# A nanobody against the putative Rz1 lytic protein

A lone tryptophan, the only one in our target sequence, marks one end of the site we are looking at. The target is a putative Rz1 lytic protein, or possibly one domain of it, and the binder is a nanobody of 126 residues. Every structure and every verdict on binding here is computed, and none comes from an experiment.

The target: MPVPVVPLPASLTDETPQPDLPDPFTWGASLNLNVALLSALAQCNRDKADIRTFENNRAGQTDGTIKR

The starting nanobody: QVQLQESGGGLVMTGGSLRLSCAVSGRTSSIALMAWFRQAPGKEREFVSGMLWSVDFTYSADSVKDRFTISRDKTKNTVYLQMNSLKPEDTAVYYCAAQKQGPYLYLLDPEAYDYWGQGTQVTVSS

Folding the sequences together gives this model.
Amino acid sequence: MPVPVVPLPASLTDETPQPDLPDPFTWGASLNLNVALLSALAQCNRDKADIRTFENNRAGQTDGTIKR
Amino acid sequence: QVQLQESGGGLVMTGGSLRLSCAVSGRTSSIALMAWFRQAPGKEREFVSGMLWSVDFTYSADSVKDRFTISRDKTKNTVYLQMNSLKPEDTAVYYCAAQKQGPYLYLLDPEAYDYWGQGTQVTVSS
């Protein structure tokens, strides 16, 4: 029985929202932007880790089926 | 919902050290920022030190950056403020605060923080 290709969930492939650039661009606004950008980067990396977990589970499932 | 509980305050001599702890419970996955604020009598609440929850980034106010260090125990959901070389002007109630994830984060602004502890008193004597 062929294993269907299951697409990744949209939540993992959607763009991570990007903060707006502040106007005026003050020192404090730059700090807040950097904090927000670092937080967004962390979310993106978490999504990549979840993609790896999803693909490892799919690959292990396919390997188990095929080897049998 | 997130709950914060500070501990570790007390009376200490000028030049001494204290470590404050903030126990974090509830939906910790919703937290983007943790910070310590302080309020002396008759003064407004002021930023002391803060950090991103998920990334190794910390920032401290100029008045304390060489003396105070914020940190987190990744295994205990506990945030610390190590306070060294304490001065009488450090006397205040210290608050732990958390800001939820969102597209805009405001590290220094107390009004942007969603959850607050009850506070712990630090008194530095001569």

We number each chain sequentially, with no antibody numbering scheme. On the target, that tryptophan is W27, followed by a helical face of L31, N32, V35, A36, L38 and S39 that runs on to A42 and R46. A loop from P17 to D20 lies alongside. The nanobody covers this face with leucines and aromatic rings from its three binding loops, the CDRs.

Each round mutates the nanobody and compares the result with the current lead, the best design so far. Initially that is the starting sequence.

## The helical face around V35

We begin with L105W in CDR3, where the leucine rests against the target's V35 and A36. The variant scores below the current lead. The prediction no longer places the nanobody with confidence, so we have no new contacts to read. Plausibly an indole ring is too bulky for a spot this close to the helix.

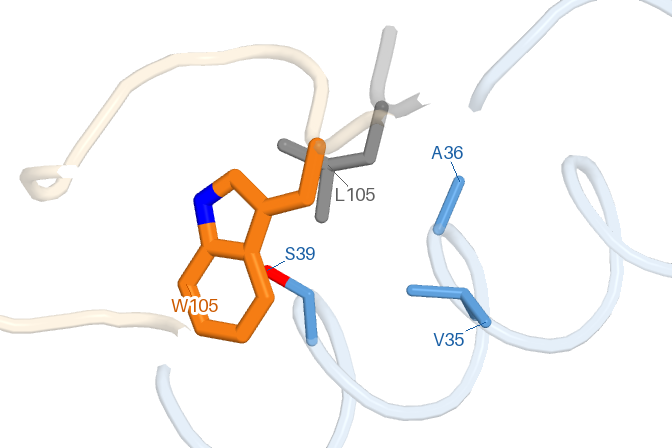
The L105W mutation beside V35, A36 and S39, with the old side chain in gray, the new one in orange and target residues in blue. Dashes in these pictures mark polar contacts in a single prediction; only those that persist from model to model count as bonds in the text.

Two positions along comes L107S. This leucine touches the target's L31 and V35, while its backbone hydrogen-bonds to N32. Predicted affinity decreases, and the binding geometry becomes uncertain. Serine could still offer the backbone bond, so the likelier loss is the nonpolar side chain covering the helix.

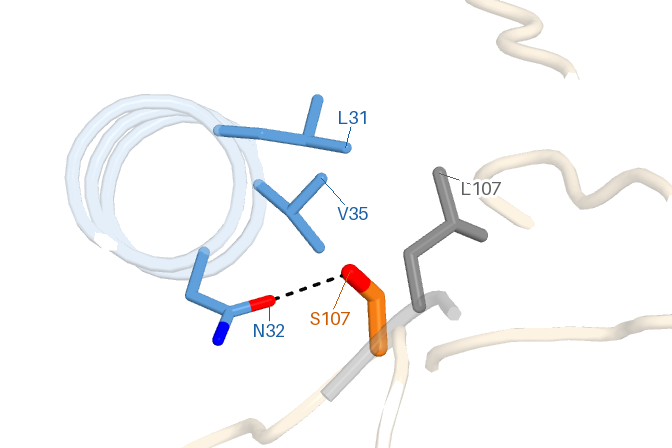
L107S shown with the target's L31, N32 and V35.

The next round combines L33R/Q101L. In CDR1, L33 lies against the target's V35, and in CDR3, Q101 only grazes Q43 and R46. Together they are expected to reduce affinity, and no reliable complex emerges. A charge beside V35 may be costly, but we cannot separate that from the loss of the glutamine.

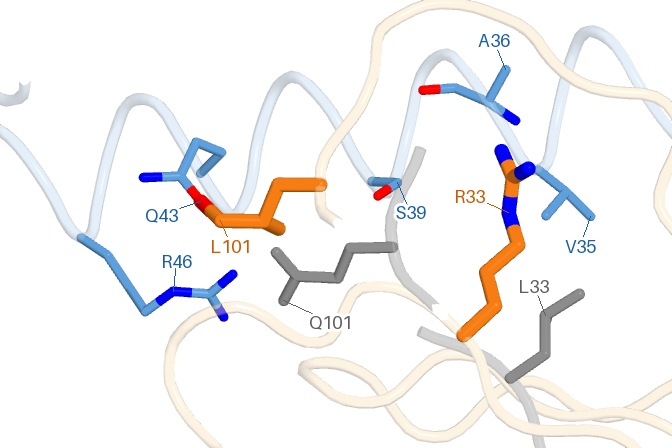
L33R/Q101L with target residues V35, A36, S39, Q43 and R46.

Now consider F57V/Y104F. F57, in CDR2, covers the target's V35 and L38, while Y104, in CDR3, leans on D20 and hydrogen-bonds to it. This pair scores below the current lead, with no dependable placement. One mutation shrinks a hydrophobic contact and the other removes a hydroxyl near an acid, and either could be responsible.

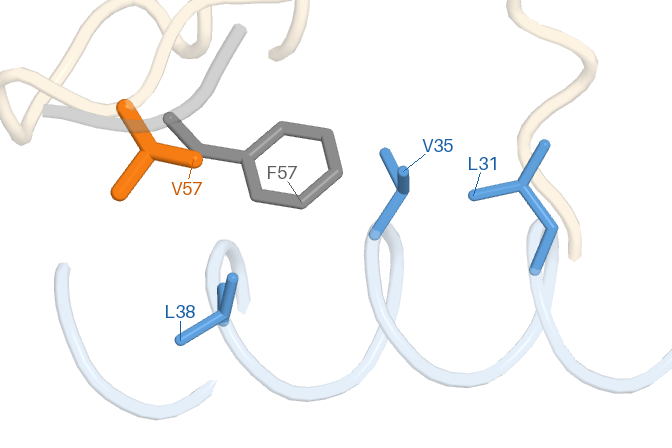
F57V alongside the target's L31, V35 and L38.

With L105V we return to the leucine over the target's V35 and A36. Predicted affinity decreases, and the model cannot settle on a pose. Valine is hydrophobic too, but it is shorter and branches next to the backbone. Taken with the tryptophan result, this suggests that the position is particular about shape.

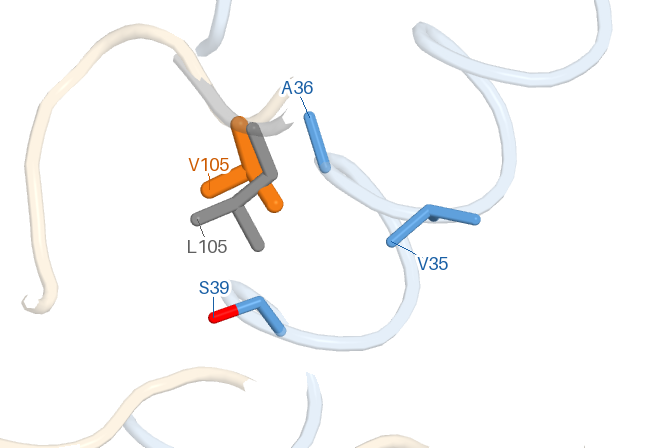
L105V next to target residues V35, A36 and S39.

Next is L33E/Y59W, which changes the leucine on the target's V35 and the CDR2 tyrosine against W27 and L31. The combination is expected to reduce affinity, and its placement is unclear. Both charges at position 33 have now appeared in lower-scoring designs, as we might expect beside a valine. Each had a companion mutation, though, and here the larger ring could be the problem.

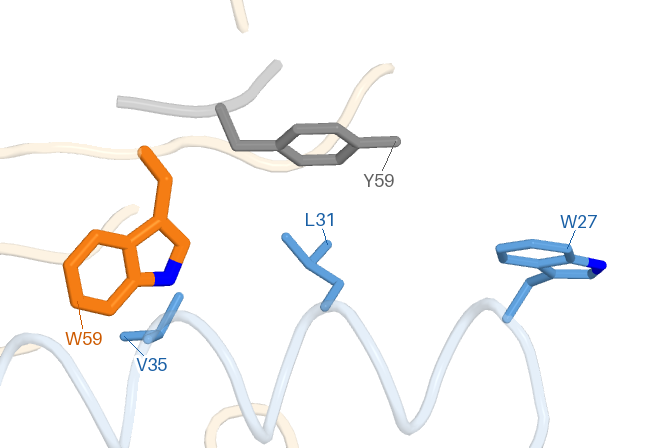
Y59W facing the target's W27, L31 and V35.

## From N32 along the helix to R46

Y106E alters a CDR3 tyrosine that only brushes the target's N32. Predicted affinity is essentially unchanged, and we keep the current lead. The glutamate makes fuller contact with N32 without any evident benefit. This position seems to tolerate a charge, perhaps because its neighbor on the target is polar.

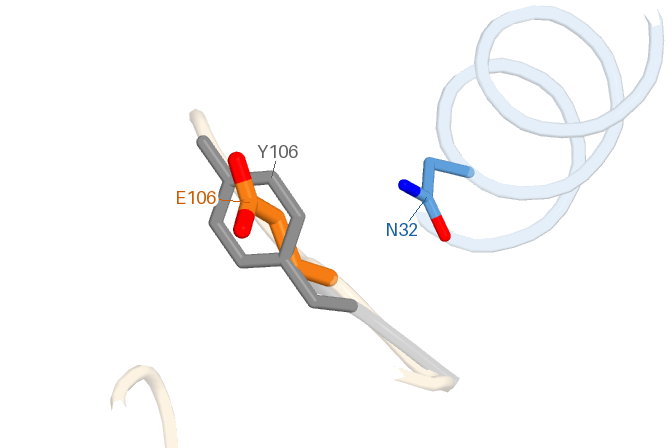
Y106E and the target's N32.

In CDR2, L52W replaces a leucine seated on the target's V35 and L38. It scores below the current lead, and there is no trustworthy arrangement to inspect. The simplest reading is crowding, since a rigid double ring needs much more room against the helix than leucine does.

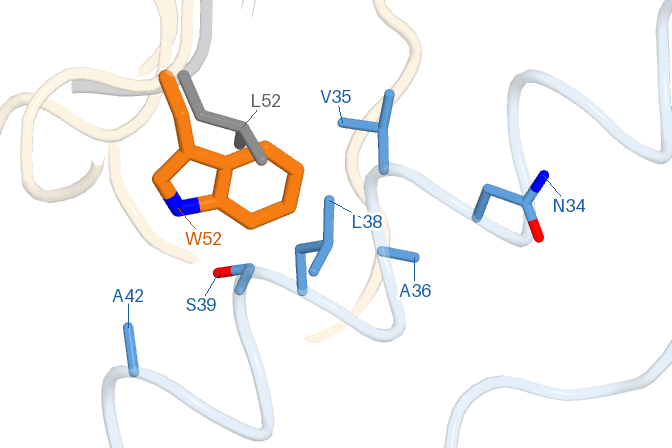
L52W among target residues N34, V35, A36, L38, S39 and A42.

Nearby, S54F changes a serine that hardly reaches the target's A42 and R46. Predicted affinity increases, and this design becomes the current lead. The phenylalanine lies against R46. Elsewhere, the nanobody's Q101 gains a hydrogen bond to S39, and its Y104 picks up contact with P19. An aromatic face suits arginine's long chain and flat, charged tip, so the ring probably adds useful contact and may help seat the other loops.

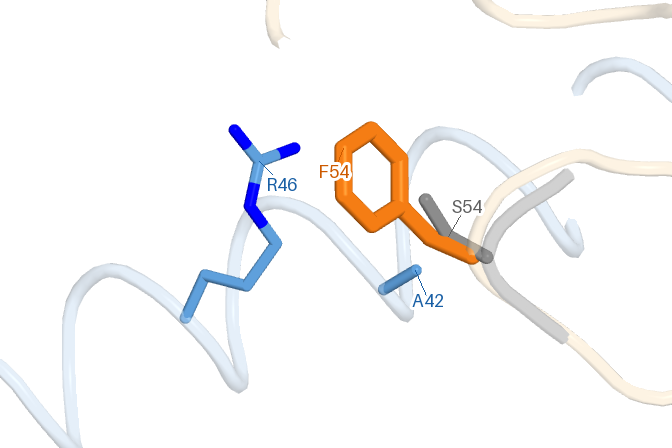
S54F with the target's A42 and R46.

On that background we try L52P, again at the leucine on the target's V35 and L38. The mutation is expected to reduce affinity. Proline makes only glancing contact with V35 and S39, and although the nanobody's F57 now reaches L31, the bond from Q101 to S39 disappears. Proline probably covers the helix poorly, and its constrained backbone may also distort CDR2.

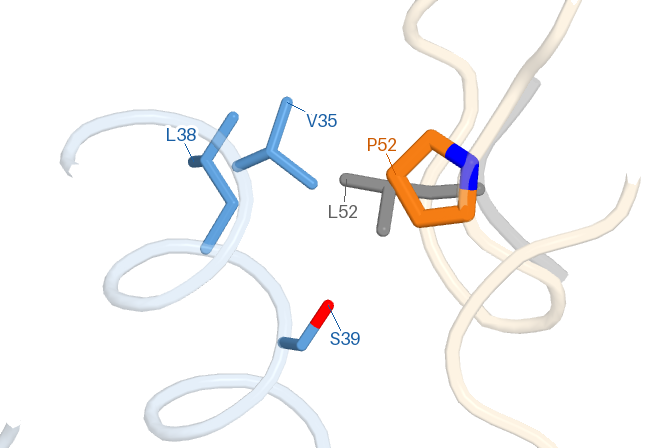
L52P near target residues V35, L38 and S39.

## The hydrophobic strip from W27 to L38

The following round pairs V55I/L105V. V55, in CDR2, touches the target's L38, and L105 still sits on V35 and A36. The design scores far below the current lead and has no convincing pose. L105V was already unfavorable alone, so it may account for the drop, and we learn little about isoleucine at 55.

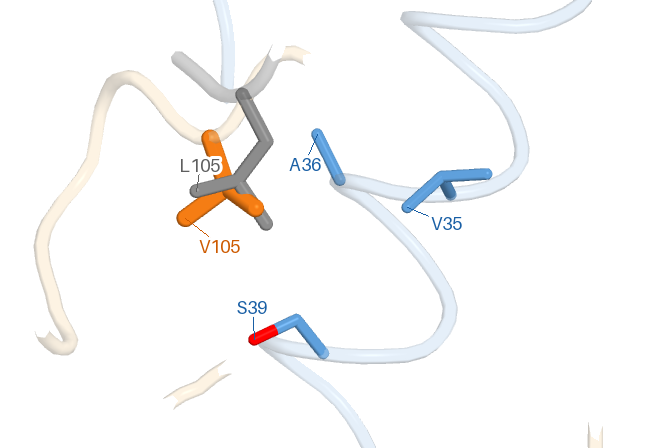
L105V in the company of the target's V35, A36 and S39.

P103D/L107F changes two CDR3 residues. P103 skims the target's P17, P19 and A36, while L107 contacts L31 and bonds to N32 through its backbone. Predicted affinity decreases sharply, leaving the complex poorly defined. Aspartate might loosen the loop or repel the target's nearby D20, and phenylalanine might crowd L31. This round cannot tell us which matters.

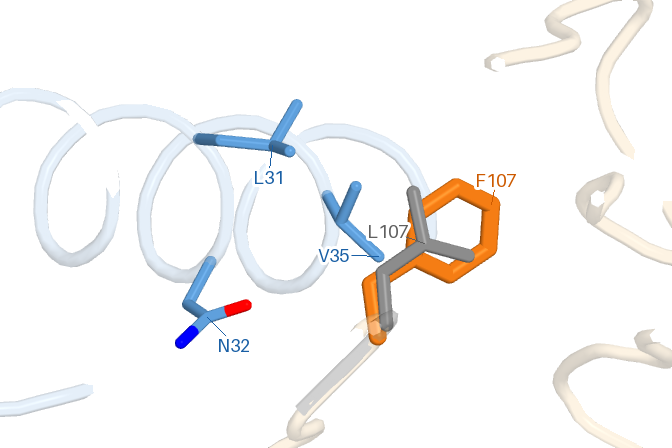
L107F beside target residues L31, N32 and V35.

Y59V takes up the tyrosine against the target's W27 and L31, this time alone. We see it score below the current lead, without a secure placement. A small, branched side chain probably cannot span the tryptophan and leucine as the tyrosine ring does.

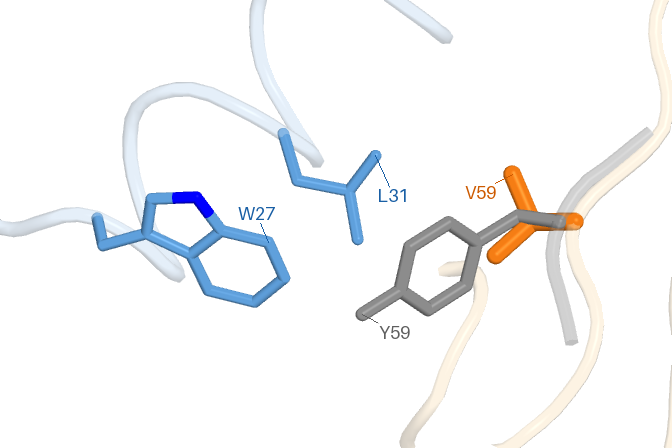
Y59V opposite the target's W27 and L31.

Then comes L52V/V55A in CDR2, where L52 meets the target's V35 and L38, and V55 meets L38. The pair is expected to enhance affinity, and we carry both forward with S54F. V52 keeps both contacts and adds S39, A55 all but withdraws from L38, and the nanobody's F57 extends its contact to L31. Trimming these side chains may let the loop settle closer without the constraint that proline imposes. Neither mutation is tested alone, so the credit belongs to the pair.

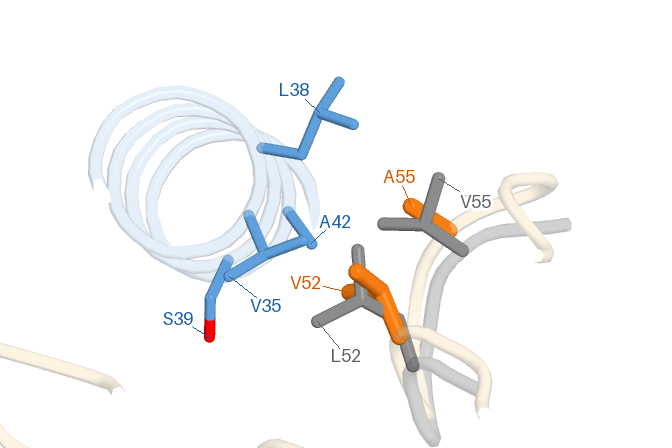
L52V/V55A with target residues V35, L38, S39 and A42.

With CDR2 reshaped, L105V comes up again, at a leucine that still contacts the target's V35 and A36. Predicted affinity decreases steeply, and the model loses its confidence in the pose. The CDR2 mutations apparently do not relieve the need for leucine's reach and shape here.

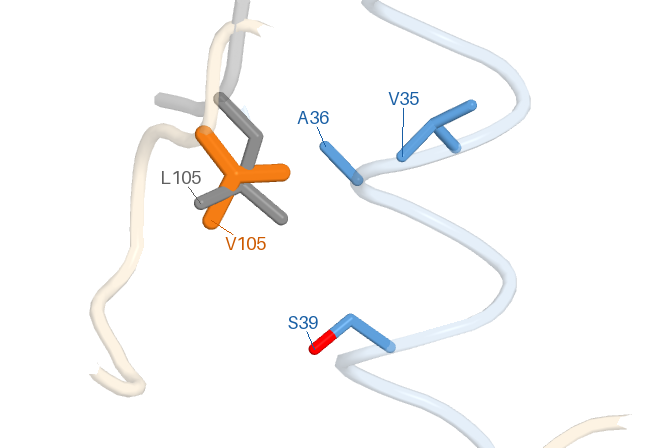
L105V set against the target's V35, A36 and S39.

## The polar edges at N32, D20 and R46

L105N/Y106D replaces the leucine on the target's V35 and A36 along with the tyrosine that now rests on N32. It scores below the current lead. N105 only grazes N32 and A36, while D106 both touches and hydrogen-bonds to N32, and the nanobody's P103 forms a backbone-to-backbone bond with D20. However, its Y104 loses contact with P19, and its L107 with L31. The new hydrogen bonds seem not to repay the lost packing, though we cannot divide the effect between the two mutations.

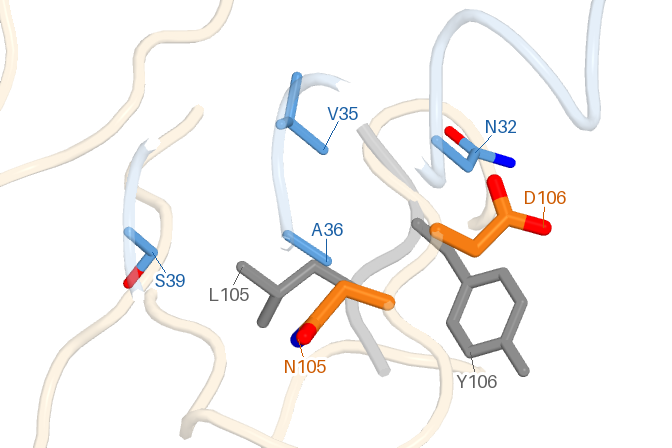
L105N/Y106D with target residues N32, V35, A36 and S39.

Y104N changes the tyrosine that lies against the target's P19 and hydrogen-bonds to D20. Predicted affinity increases, so the mutation joins the current lead. Asparagine gives up the P19 contact but sits against D20, bonding to both its side chain and its backbone. A short amide probably matches this patch of loop more closely than a long ring with a single hydroxyl.

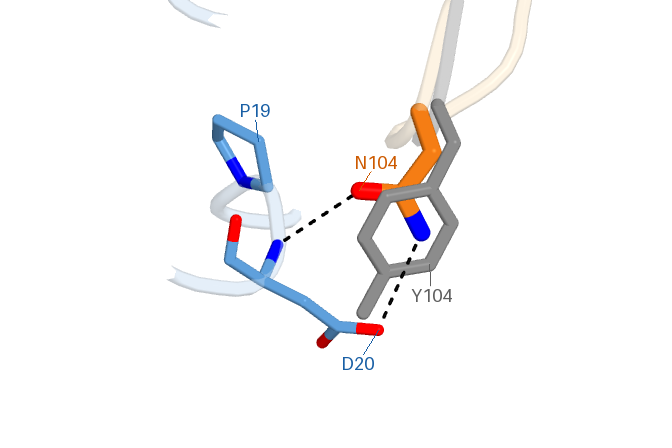
Y104N beside the target's P19 and D20.

In CDR1, S29D changes a serine at the fringe of the target's R46. It scores about level with the current lead and is not kept. The aspartate remains just as marginal a contact. Opposite charges might attract, but these two probably sit too far apart, or too exposed to water, for it to count.

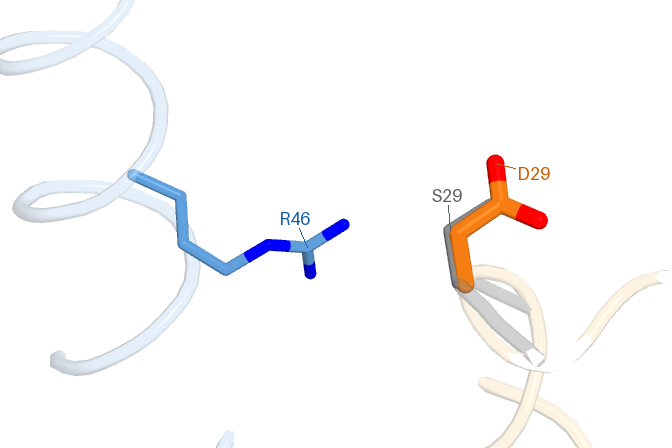
S29D and the target's R46.

## The complex as a whole

The best design overall carries L52V/S54F/V55A/Y104N. It scores far above the starting nanobody, although its predicted interface is only moderately confident.

Its sequence: QVQLQESGGGLVMTGGSLRLSCAVSGRTSSIALMAWFRQAPGKEREFVSGMVWFADFTYSADSVKDRFTISRDKTKNTVYLQMNSLKPEDTAVYYCAAQKQGPNLYLLDPEAYDYWGQGTQVTVSS

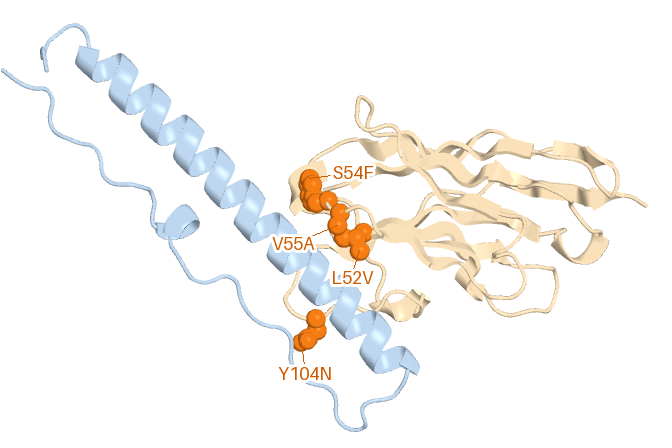
The whole final complex, with the target in pale blue, the nanobody in pale orange and the side chains that differ from the start as orange spheres.

So what does this target want from a binder? The predictions favor well-fitted hydrophobic cover over its L31, V35, A36 and L38. On the nanobody, the clearest cases are leucine at 105, leucine at 107 with its backbone bond to N32, and the tyrosine ring at 59 against W27 and L31. L33, F57 and L108 complete that surface, though the first two are changed only in pairs and the third not at all.

In CDR2, the predictions favor compact nonpolar residues, valine at 52 together with alanine at 55, and an aromatic ring at 54 to meet the target's R46. At 104 they favor a short amide that can engage both the side chain and the backbone of D20. An acid at 29 or 106 makes little predicted difference on its own.

They argue against tryptophan at 52 or 105, proline at 52, and shortening the side chains at 59, 105 or 107. More tentatively, they discourage placing a charge beside the target's V35, or giving up packing on the helix in exchange for extra hydrogen bonds.